# Designing a minibinder against a family 2 glycosyltransferase

The target is a glycosyltransferase family 2 protein from Rhodobacterales, possibly a single domain of the full protein.

Target sequence: MQESDINPTVADEAPKGIRRAHMATFPDRVGVLPHSVASIAPQVDRVFICLNEYQDVPDFLGEFDNVTAVIPERDYKDVGKFIFQPDPEDTVFLVDDDIEYADNYARQTIRRARGVGLEKRVFGYHATTFTNPTPKSIRQRTLLRMNQRLTYSTRVHQLGTGTVMLSGSLFPTLDYMEGSEKFVDVRFARYCFENDIEMWTLPRNRRRFPSLLAGLEPEKRETIADSFTRRWPQHVLDEVKVFAGLQF

The binder is a 90-residue minibinder.

Starting sequence: DLEEKLEKIKEMIKELFKEKGGDATEEEFDEVADILAPAFSGYDDFSLEYEFDNGTVLSVSISESDEDDDNLYISFYVNNDDGRLSVLLN

Backbone model:
Amino acid sequence: MQESDINPTVADEAPKGIRRAHMATFPDRVGVLPHSVASIAPQVDRVFICLNEYQDVPDFLGEFDNVTAVIPERDYKDVGKFIFQPDPEDTVFLVDDDIEYADNYARQTIRRARGVGLEKRVFGYHATTFTNPTPKSIRQRTLLRMNQRLTYSTRVHQLGTGTVMLSGSLFPTLDYMEGSEKFVDVRFARYCFENDIEMWTLPRNRRRFPSLLAGLEPEKRETIADSFTRRWPQHVLDEVKVFAGLQF
Amino acid sequence: DLEEKLEKIKEMIKELFKEKGGDATEEEFDEVADILAPAFSGYDDFSLEYEFDNGTVLSVSISESDEDDDNLYISFYVNNDDGRLSVLLN
Repeated sequence: MQESDINPTVADEAPKGIRRAHMATFPDRVGVLPHSVASIAPQVDRVFICLNEYQDVPDFLGEFDNVTAVIPERDYKDVGKFIFQPDPEDTVFLVDDDIEYADNYARQTIRRARGVGLEKRVFGYHATTFTNPTPKSIRQRTLLRMNQRLTYSTRVHQLGTGTVMLSGSLFPTLDYMEGSEKFVDVRFARYCFENDIEMWTLPRNRRRFPSLLAGLEPEKRETIADSFTRRWPQHVLDEVKVFAGLQF
Repeated sequence: DLEEKLEKIKEMIKELFKEKGGDATEEEFDEVADILAPAFSGYDDFSLEYEFDNGTVLSVSISESDEDDDNLYISFYVNNDDGRLSVLLN
């Protein structure tokens, strides 16, 4: 009878996080999608794409060796960035399908975020603060827009989710984000407030995030922000009021 | 000087409101000026959106001129669709 030989010690590799990018898109954007994906895919370990309203995965996505694309069972709109659940050790970039990211975007963002300190913090470049703790409208705010110059990092109330970076350990569940279609930025800010997660914007030069929308036919250029600014449901303002009074 | 610039901006906003924005209170214009005051002590860009009680939304963007950093470029919009005023201040 052979004795149970000692197996060679299998070194248990500590789980290593990956850099991930999460994107939602829909067919009107197909004309610029190859450019936006090409701008971010080389900077991360994997790109996850929610293909709202697609019948088939576009063939050009197969030209990238690190893209995972999913056609969801329903149109998630902007919630589609949250259908992918990261490991706690991952670094997650929330991105848009209509921005050309510079080739140092991921590295520069990580470095600047580390300079602030990563614990219980999320970072981004399109930022809102509310100057009144009980705003009467979501249009009563100051903005540090992603294409405006800022020379320092500062805490803010809300970040636009086209330029956000966070640890996978801080990522919200899909269940929390469902129902926030067209206002995920507000719901994400509420999530951060309710979980004691600080939102910070980072320094950048002007025109850091060029839009690709000029490459589309005019009727296909509408953003969620454009359509949303004309309809202000009370329930969105009610969510803003949860976190707009935060003092820092 | 800061007080002079703020008064000029407030008067320009009031003039825009006579044409496009409807009636608003002096208190509302003073609040806008107070929010804008820090923009004149720095060189970083920022934007303000302010909804008046009458439902009019004022949008302001402040930046340095790309070609001449001695000047501030300030844009004013009412309801994004109806009115625009741009001014250079030095």

The site is a strand running from Gln140 to Leu144, together with nearby loops. It is rich in positive charge, with arginines at 139, 141, 145, 149 and 206. The binder lays its first strand alongside the target's and pairs with it through backbone hydrogen bonds. Throughout, residues numbered up to 90 belong to the binder, and those above 100 to the target.

All structures and binding effects here are computed, and none has been tested by experiment. Each mutant is compared with the parent sequence, meaning the best design up to that point.

## The first strand and its flanking loops

After Asp44→Phe/Glu64→Val, the predicted affinity for the target is lower. Asp44, in the loop before the binder's first strand, hydrogen-bonds to the target's Thr151. Phenylalanine still rests against Leu150 and Tyr152 but cannot make those bonds. On the second strand, valine gives up the salt bridge from Glu64 to Arg149, although its backbone bonds to Arg206. Removing two acids beside a basic surface may be the cost, but their shares cannot be separated.

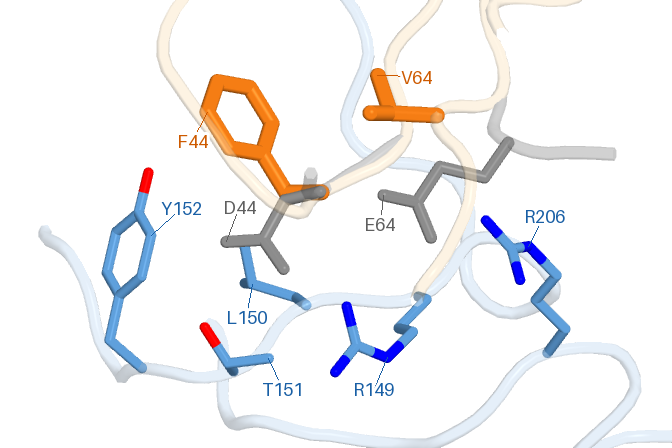
Asp44→Phe/Glu64→Val near the target's Arg149, Thr151, Tyr152 and Arg206, with old side chains gray, new ones orange and target residues blue. These views use one predicted model apiece and draw its polar contacts as dashes; the discussion ignores those that don't recur across predictions.

Relative to the parent sequence, Ile35→Ala/Phe46→Ala seems in the model to favor complex formation. Ile35, in the second helix, packs against the target's Thr131, whereas alanine only grazes Thr131 and Thr142. Position 46 keeps its backbone bond to Gln148. Elsewhere, Asp44 gains a salt bridge to Arg149, and Glu51 pairs its backbone with Arg139. Less bulk may let the strand settle more closely along the target. Both alanines enter the parent sequence.

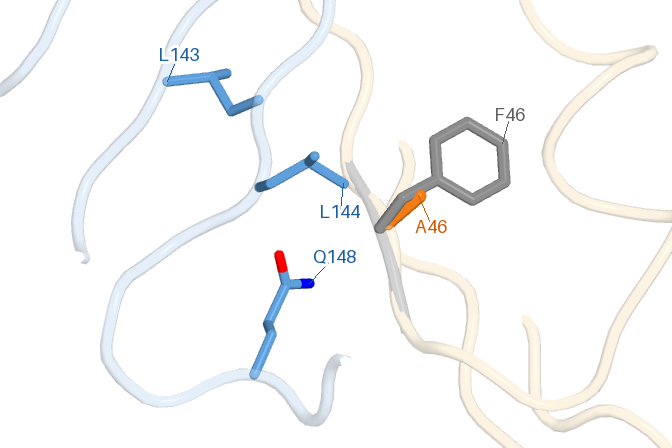
Phe46→Ala beside the target's Leu143, Leu144 and Gln148.

Ser47→Thr/Asn80→Gly is worth a look, because it hardly moves predicted binding. Threonine retains serine's hydroxyl group, and with it the hydrogen bonds to the target's Arg145 and Gln148. Backbone pairing with Leu143 also survives, though packing against Arg145 does not. Loop residue Asn80 only brushes Arg139, so glycine has little contact to lose. The parent sequence stays.

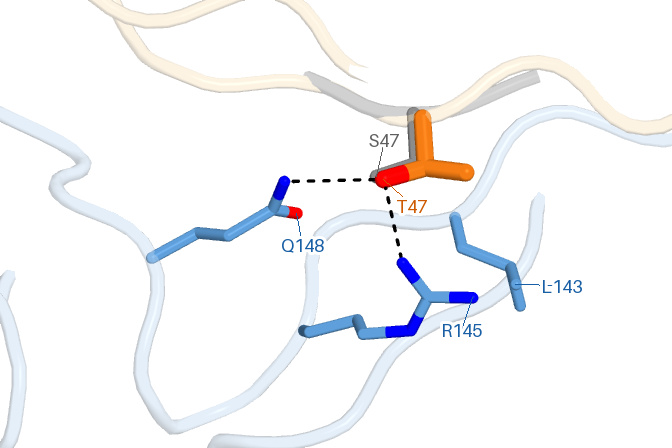
Ser47→Thr with the target's Leu143, Arg145 and Gln148.

Here Asp44→Thr/Asp66→Gln keeps predicted binding about steady. Threonine replaces the Arg149 salt bridge and the Thr151 bonds with a hydrogen bond to the Arg149 backbone. Glutamine drops the salt bridge from loop residue Asp66 to Arg206, and the binder's Tyr43 loses its backbone bond to Arg149. These losses do not explain the flat result, though loop salt bridges exposed to water often contribute little. Neither change is kept.

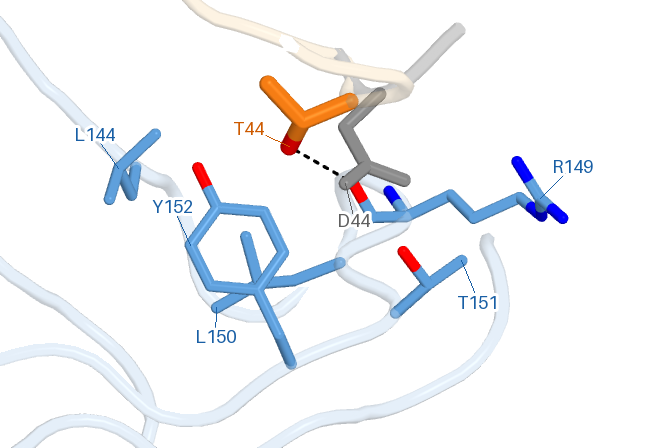
Asp44→Thr beside the target's Leu144 and the stretch from Arg149 to Tyr152.

## The center of the paired strand and the strand beside it

From what the model says, Tyr50→Lys/Glu64→Asp likely diminishes binding greatly. In the parent sequence, Tyr50 pairs its backbone with the target's Arg139 and packs against Gln140, while Glu64 forms a salt bridge with Arg149. The mutant cannot be placed reliably on the target, so its contacts are unknown. Lysine brings positive charge toward the arginines, and aspartate may be too short to stand in for glutamate.

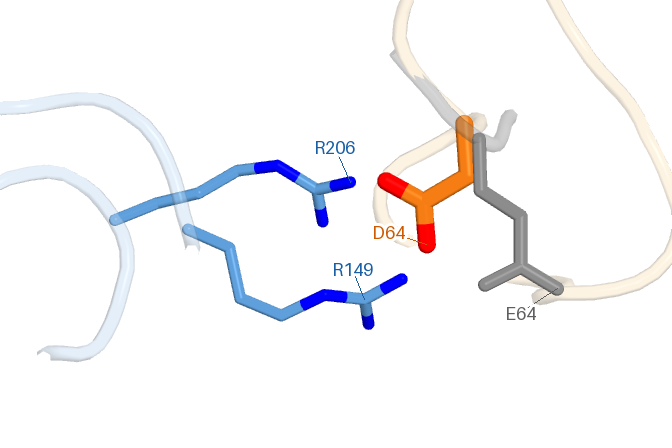
Glu64→Asp, laid onto the parent's pose, near the target's Arg149 and Arg206.

After Leu48→Arg/Glu49→Gln, the predicted affinity is much lower, and again no dependable complex emerges. Glu49 normally lies against the target's Arg139, Arg141 and Leu143, forming salt bridges with Arg141 and Arg145. Leu48 makes only light contact with Arg141 and Thr142. Neutralizing the acid and adding a long, positive neighbor plausibly spoils the charge match in the middle of the strand.

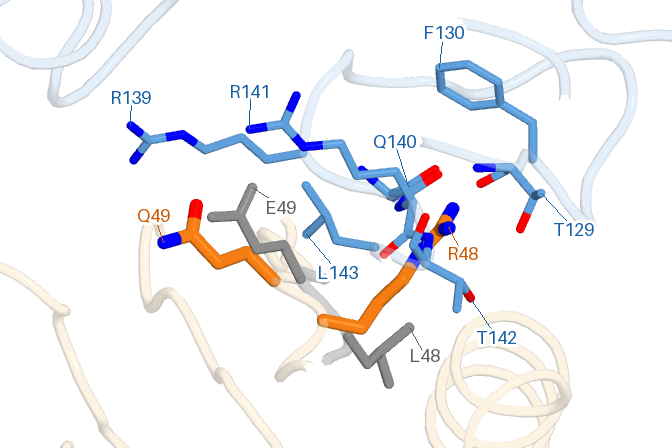
Leu48→Arg/Glu49→Gln, laid onto the parent's pose, with the target's Thr129, Phe130 and Arg139 through Leu143.

Relative to the parent sequence, Asp44→Tyr/Ser47→Thr seems to leave modeled complex formation essentially unaffected. Tyrosine abandons the salt bridge and hydrogen bonds of Asp44 and just skims the target's Arg149, while Thr47 again preserves the bonds made by serine. Position 44 evidently can accept an aromatic ring, which casts suspicion on Glu64→Val in the first mutant. This pair is not carried forward.

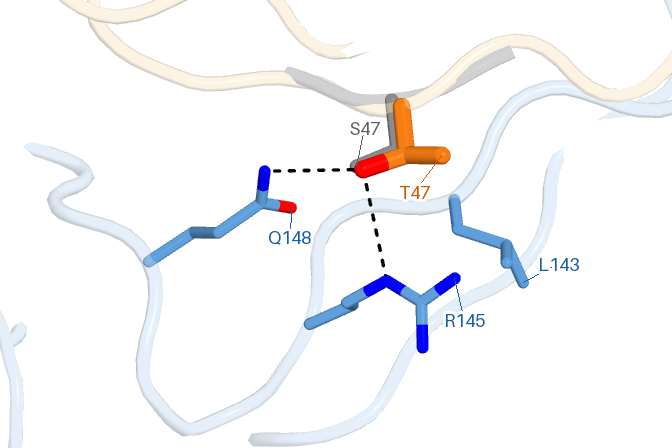
Ser47→Thr among the target's Leu143, Arg145 and Gln148.

Leu48→Trp/Val57→Ala is worth a look, because it severely impairs predicted binding. The model finds no convincing arrangement of the two proteins. Although Leu48 has little contact with the target's Arg141 and Thr142, there may be no room there for tryptophan's double ring. Alanine also shortens the second-strand side chain that packs against Arg139, so either change could be responsible.

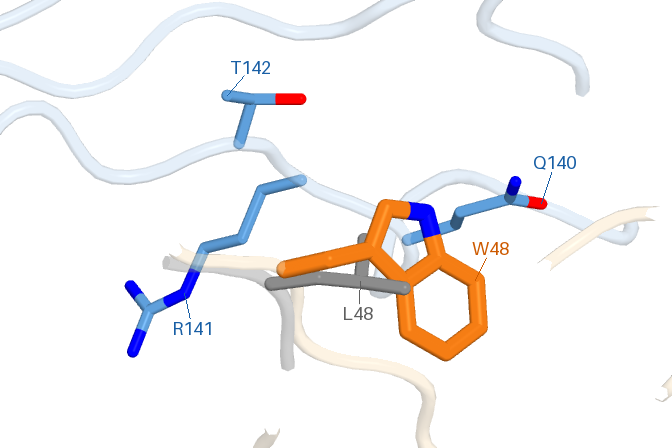
Leu48→Trp next to the target's Gln140, Arg141 and Thr142.

## Side chains along the strand pairing

Here Ala46→Asp/Glu51→Tyr sharply lowers predicted binding, leaving the binder without a trustworthy placement. In the parent sequence, Glu51 secures the far end of the strand: it hydrogen-bonds to the target's Ser137, and its backbone bonds to Arg139 and Gln140. Tyrosine may fit this spot poorly. Aspartate, meanwhile, is a weak strand former and puts a charge near the target's Leu143 and Leu144.

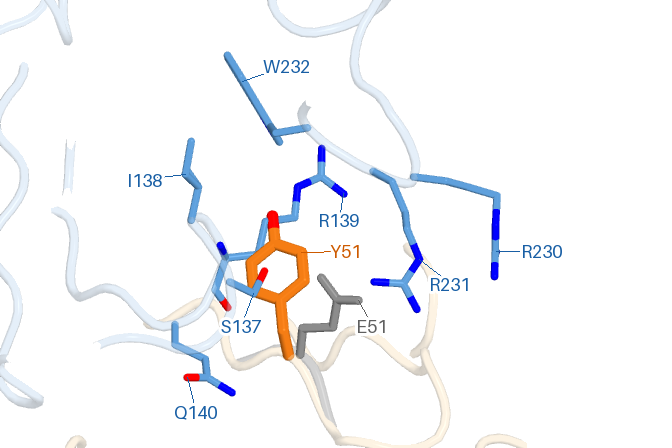
Glu51→Tyr, laid onto the parent's pose, near the target's Ser137 through Gln140 and Arg230 through Trp232.

From what the model says, Leu48→Gln/Asp66→Leu likely weakens binding a great deal. Glutamine adds hydrogen bonds to the target's Thr142 and the Arg141 backbone. However, the Asp44–Arg149 salt bridge and the Ala46–Gln148 backbone bond disappear, and Leu66 cannot bridge to Arg206. Because that last bridge is dispensable in an earlier mutant, the polar side chain at 48 is the likelier cause. New hydrogen bonds need not repay the cost of taking a polar group out of water.

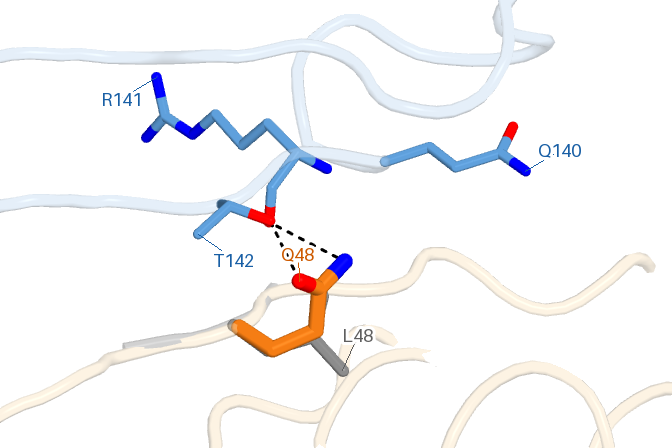
Leu48→Gln facing the target's Gln140, Arg141 and Thr142.

After Asp44→Thr/Ala46→Leu, the computed affinity is lower. Thr44 touches the target's Leu150 and bonds to Tyr152, while Leu46 adds packing against Thr142. Yet Ser47 and Glu49 each lose a contact with Arg145. Since Thr44 is tolerated in an earlier mutant, bulk at 46 is the better suspect, consistent with the gain when Phe46 and Ile35 are trimmed together.

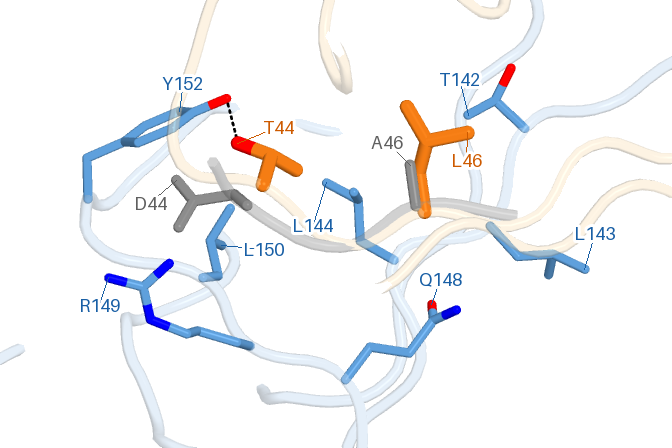
Asp44→Thr/Ala46→Leu with the target's Thr142 through Leu144, Gln148 through Leu150, and Tyr152.

Relative to the parent sequence, Glu51→Arg/Glu64→Phe is predicted to disfavor complex formation strongly. No credible bound structure is obtained. Arginine reverses the charge beside the target's Ser137 and Arg139, and phenylalanine removes the acid that pairs with Arg149. Both changes make the binder less complementary to a positive surface, which probably contributes.

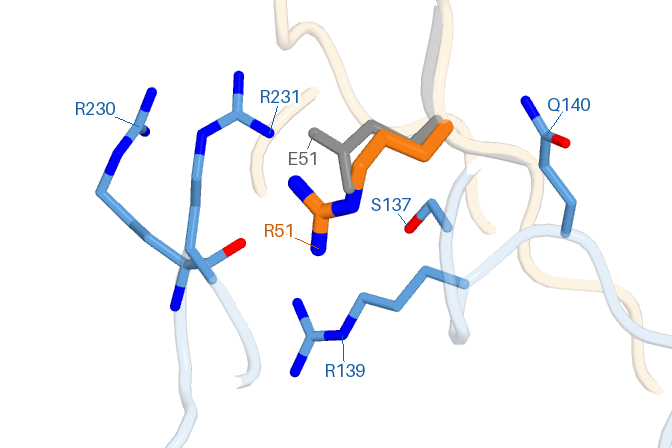
Glu51→Arg, laid onto the parent's pose, near the target's Ser137, Arg139, Gln140, Arg230 and Arg231.

Ser47→Thr/Leu48→Val is worth a look, because it improves predicted binding. Thr47 keeps its bonds to the target's Leu143, Arg145 and Gln148, and Val48 meets Arg141 and Thr142 as lightly as leucine does. Asp44 gains some packing on Arg149, but the contacts explain little. Both new residues branch at the beta carbon, which favors a strand conformation and may steady the pairing edge. Thr47 appears in two neutral mutants, hinting that valine matters more, though it is never tested alone. Both changes join the parent sequence.

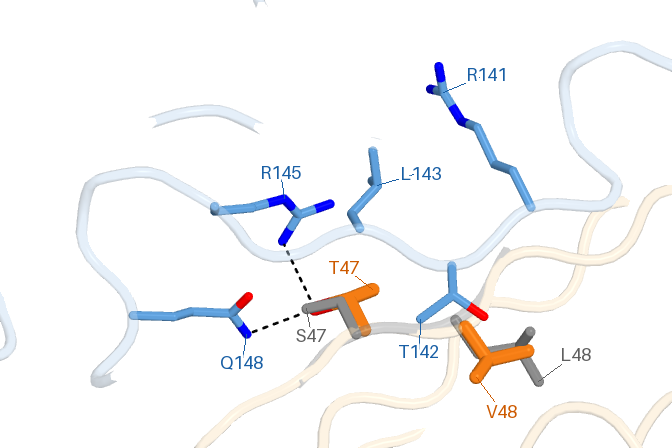
Ser47→Thr/Leu48→Val along the target's Arg141 through Leu143, Arg145 and Gln148.

## The helix end and the two ends of the strand

Here Gly42→Arg/Asp53→Glu raises predicted binding. Gly42, at the end of the second helix, has no lasting target contact, whereas Arg42 bonds to Tyr152 through its backbone. In the loop after the strand, Glu53 loses aspartate's faint contact with Lys136. Asp44 no longer packs on Leu150 and Thr151, and Glu49 loses its bridge to Arg145. The benefit may come from replacing a flexible glycine with a good helix former, since the new bond does not use arginine's charge. Both changes are carried forward.

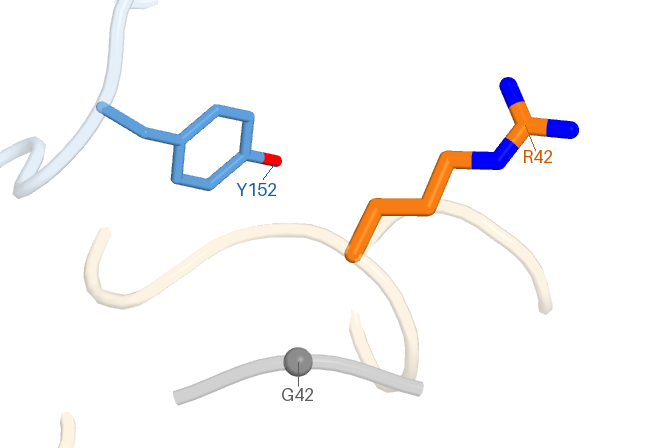
Gly42→Arg near the target's Tyr152, with the old binder laid onto the new pose.

From what the model says, Tyr43→Ile/Val48→Ser likely diminishes binding substantially. Tyr43 packs against the target's Leu144, but isoleucine only brushes Arg149 and Tyr152. Ser48 gains a hydrogen bond to Thr142, while the Arg42–Tyr152 bond, the packing of Glu49 on Leu143 and the Glu51–Arg139 pairing are all lost. As with glutamine, a new polar contact at 48 accompanies a worse result, although losing the aromatic ring may matter too.

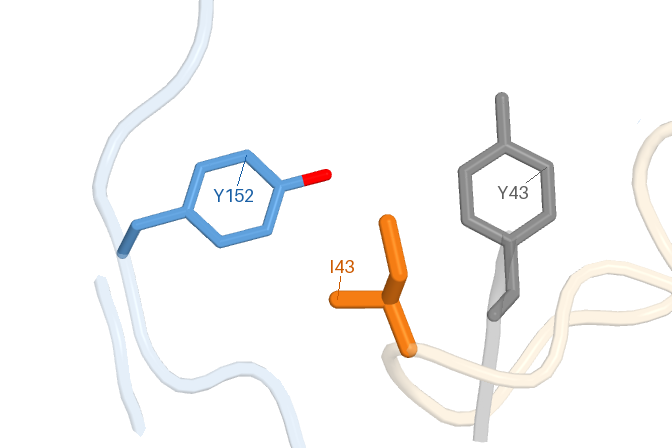
Tyr43→Ile near the target's Tyr152, with the old binder laid onto the new pose.

After Asp44→Glu/Glu51→Asp, the predicted affinity is far lower, and the binder's position becomes uncertain. Both changes conserve charge and alter only length. Asp44 normally engages the target's Arg149 and Thr151, but position 44 has accepted quite different residues. The likelier problem is at 51, where aspartate may fall short of Ser137 or suit the strand less well. Charge alone appears insufficient.

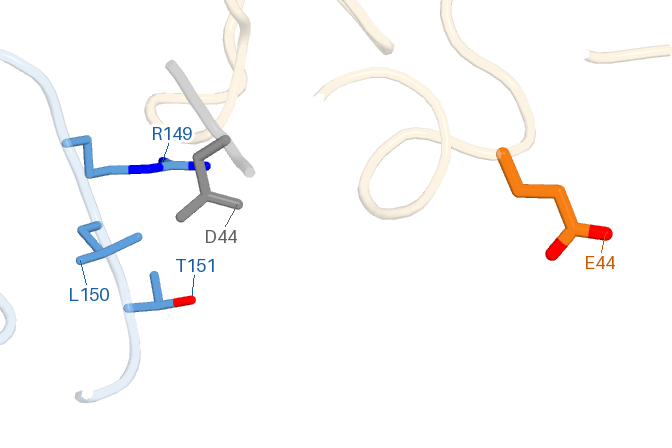
Asp44→Glu, laid onto the parent's pose, beside the target's Arg149, Leu150 and Thr151.

## The whole interface

The best design carries Ile35→Ala/Gly42→Arg/Phe46→Ala/Ser47→Thr/Leu48→Val/Asp53→Glu. It is predicted to bind far better than the starting sequence, and its interface is modeled with confidence.

Final sequence: DLEEKLEKIKEMIKELFKEKGGDATEEEFDEVADALAPAFSRYDDATVEYEFENGTVLSVSISESDEDDDNLYISFYVNNDDGRLSVLLN

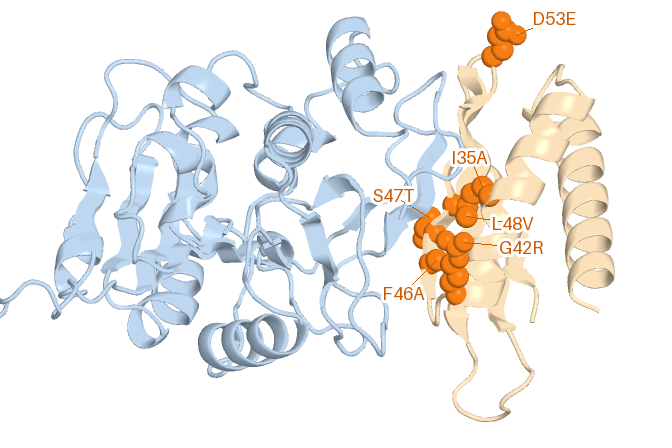
The final complex, with the target pale blue, the binder pale orange and side chains that differ from the start as orange spheres.

The predictions favor a binder whose residues 45 to 51 form a strand paired with the target, with acids placed to meet its arginines. Asp45 bridges to Arg206, Glu49 to Arg139 and Arg141, and Glu64 to Arg149, while Glu51 bonds to Ser137. Along the strand, the favored residues are alanine at 46, a hydroxyl-bearing serine or threonine at 47, and a compact hydrophobic residue, preferably valine, at 48. Tyr43, Tyr50 and Val57 supply packing against Leu144, Gln140 and Arg139, respectively. Arg42 comes with an extra backbone bond at the helix end, and loop positions 44 and 66 tolerate some substitutions.

Because the changes come in pairs, each preference is an inference. Taken together, the predictions argue against bulk or charge at 46, against polar or oversized residues at 48, and against replacing the glutamates at 49, 51 and 64, even with aspartate at the latter two.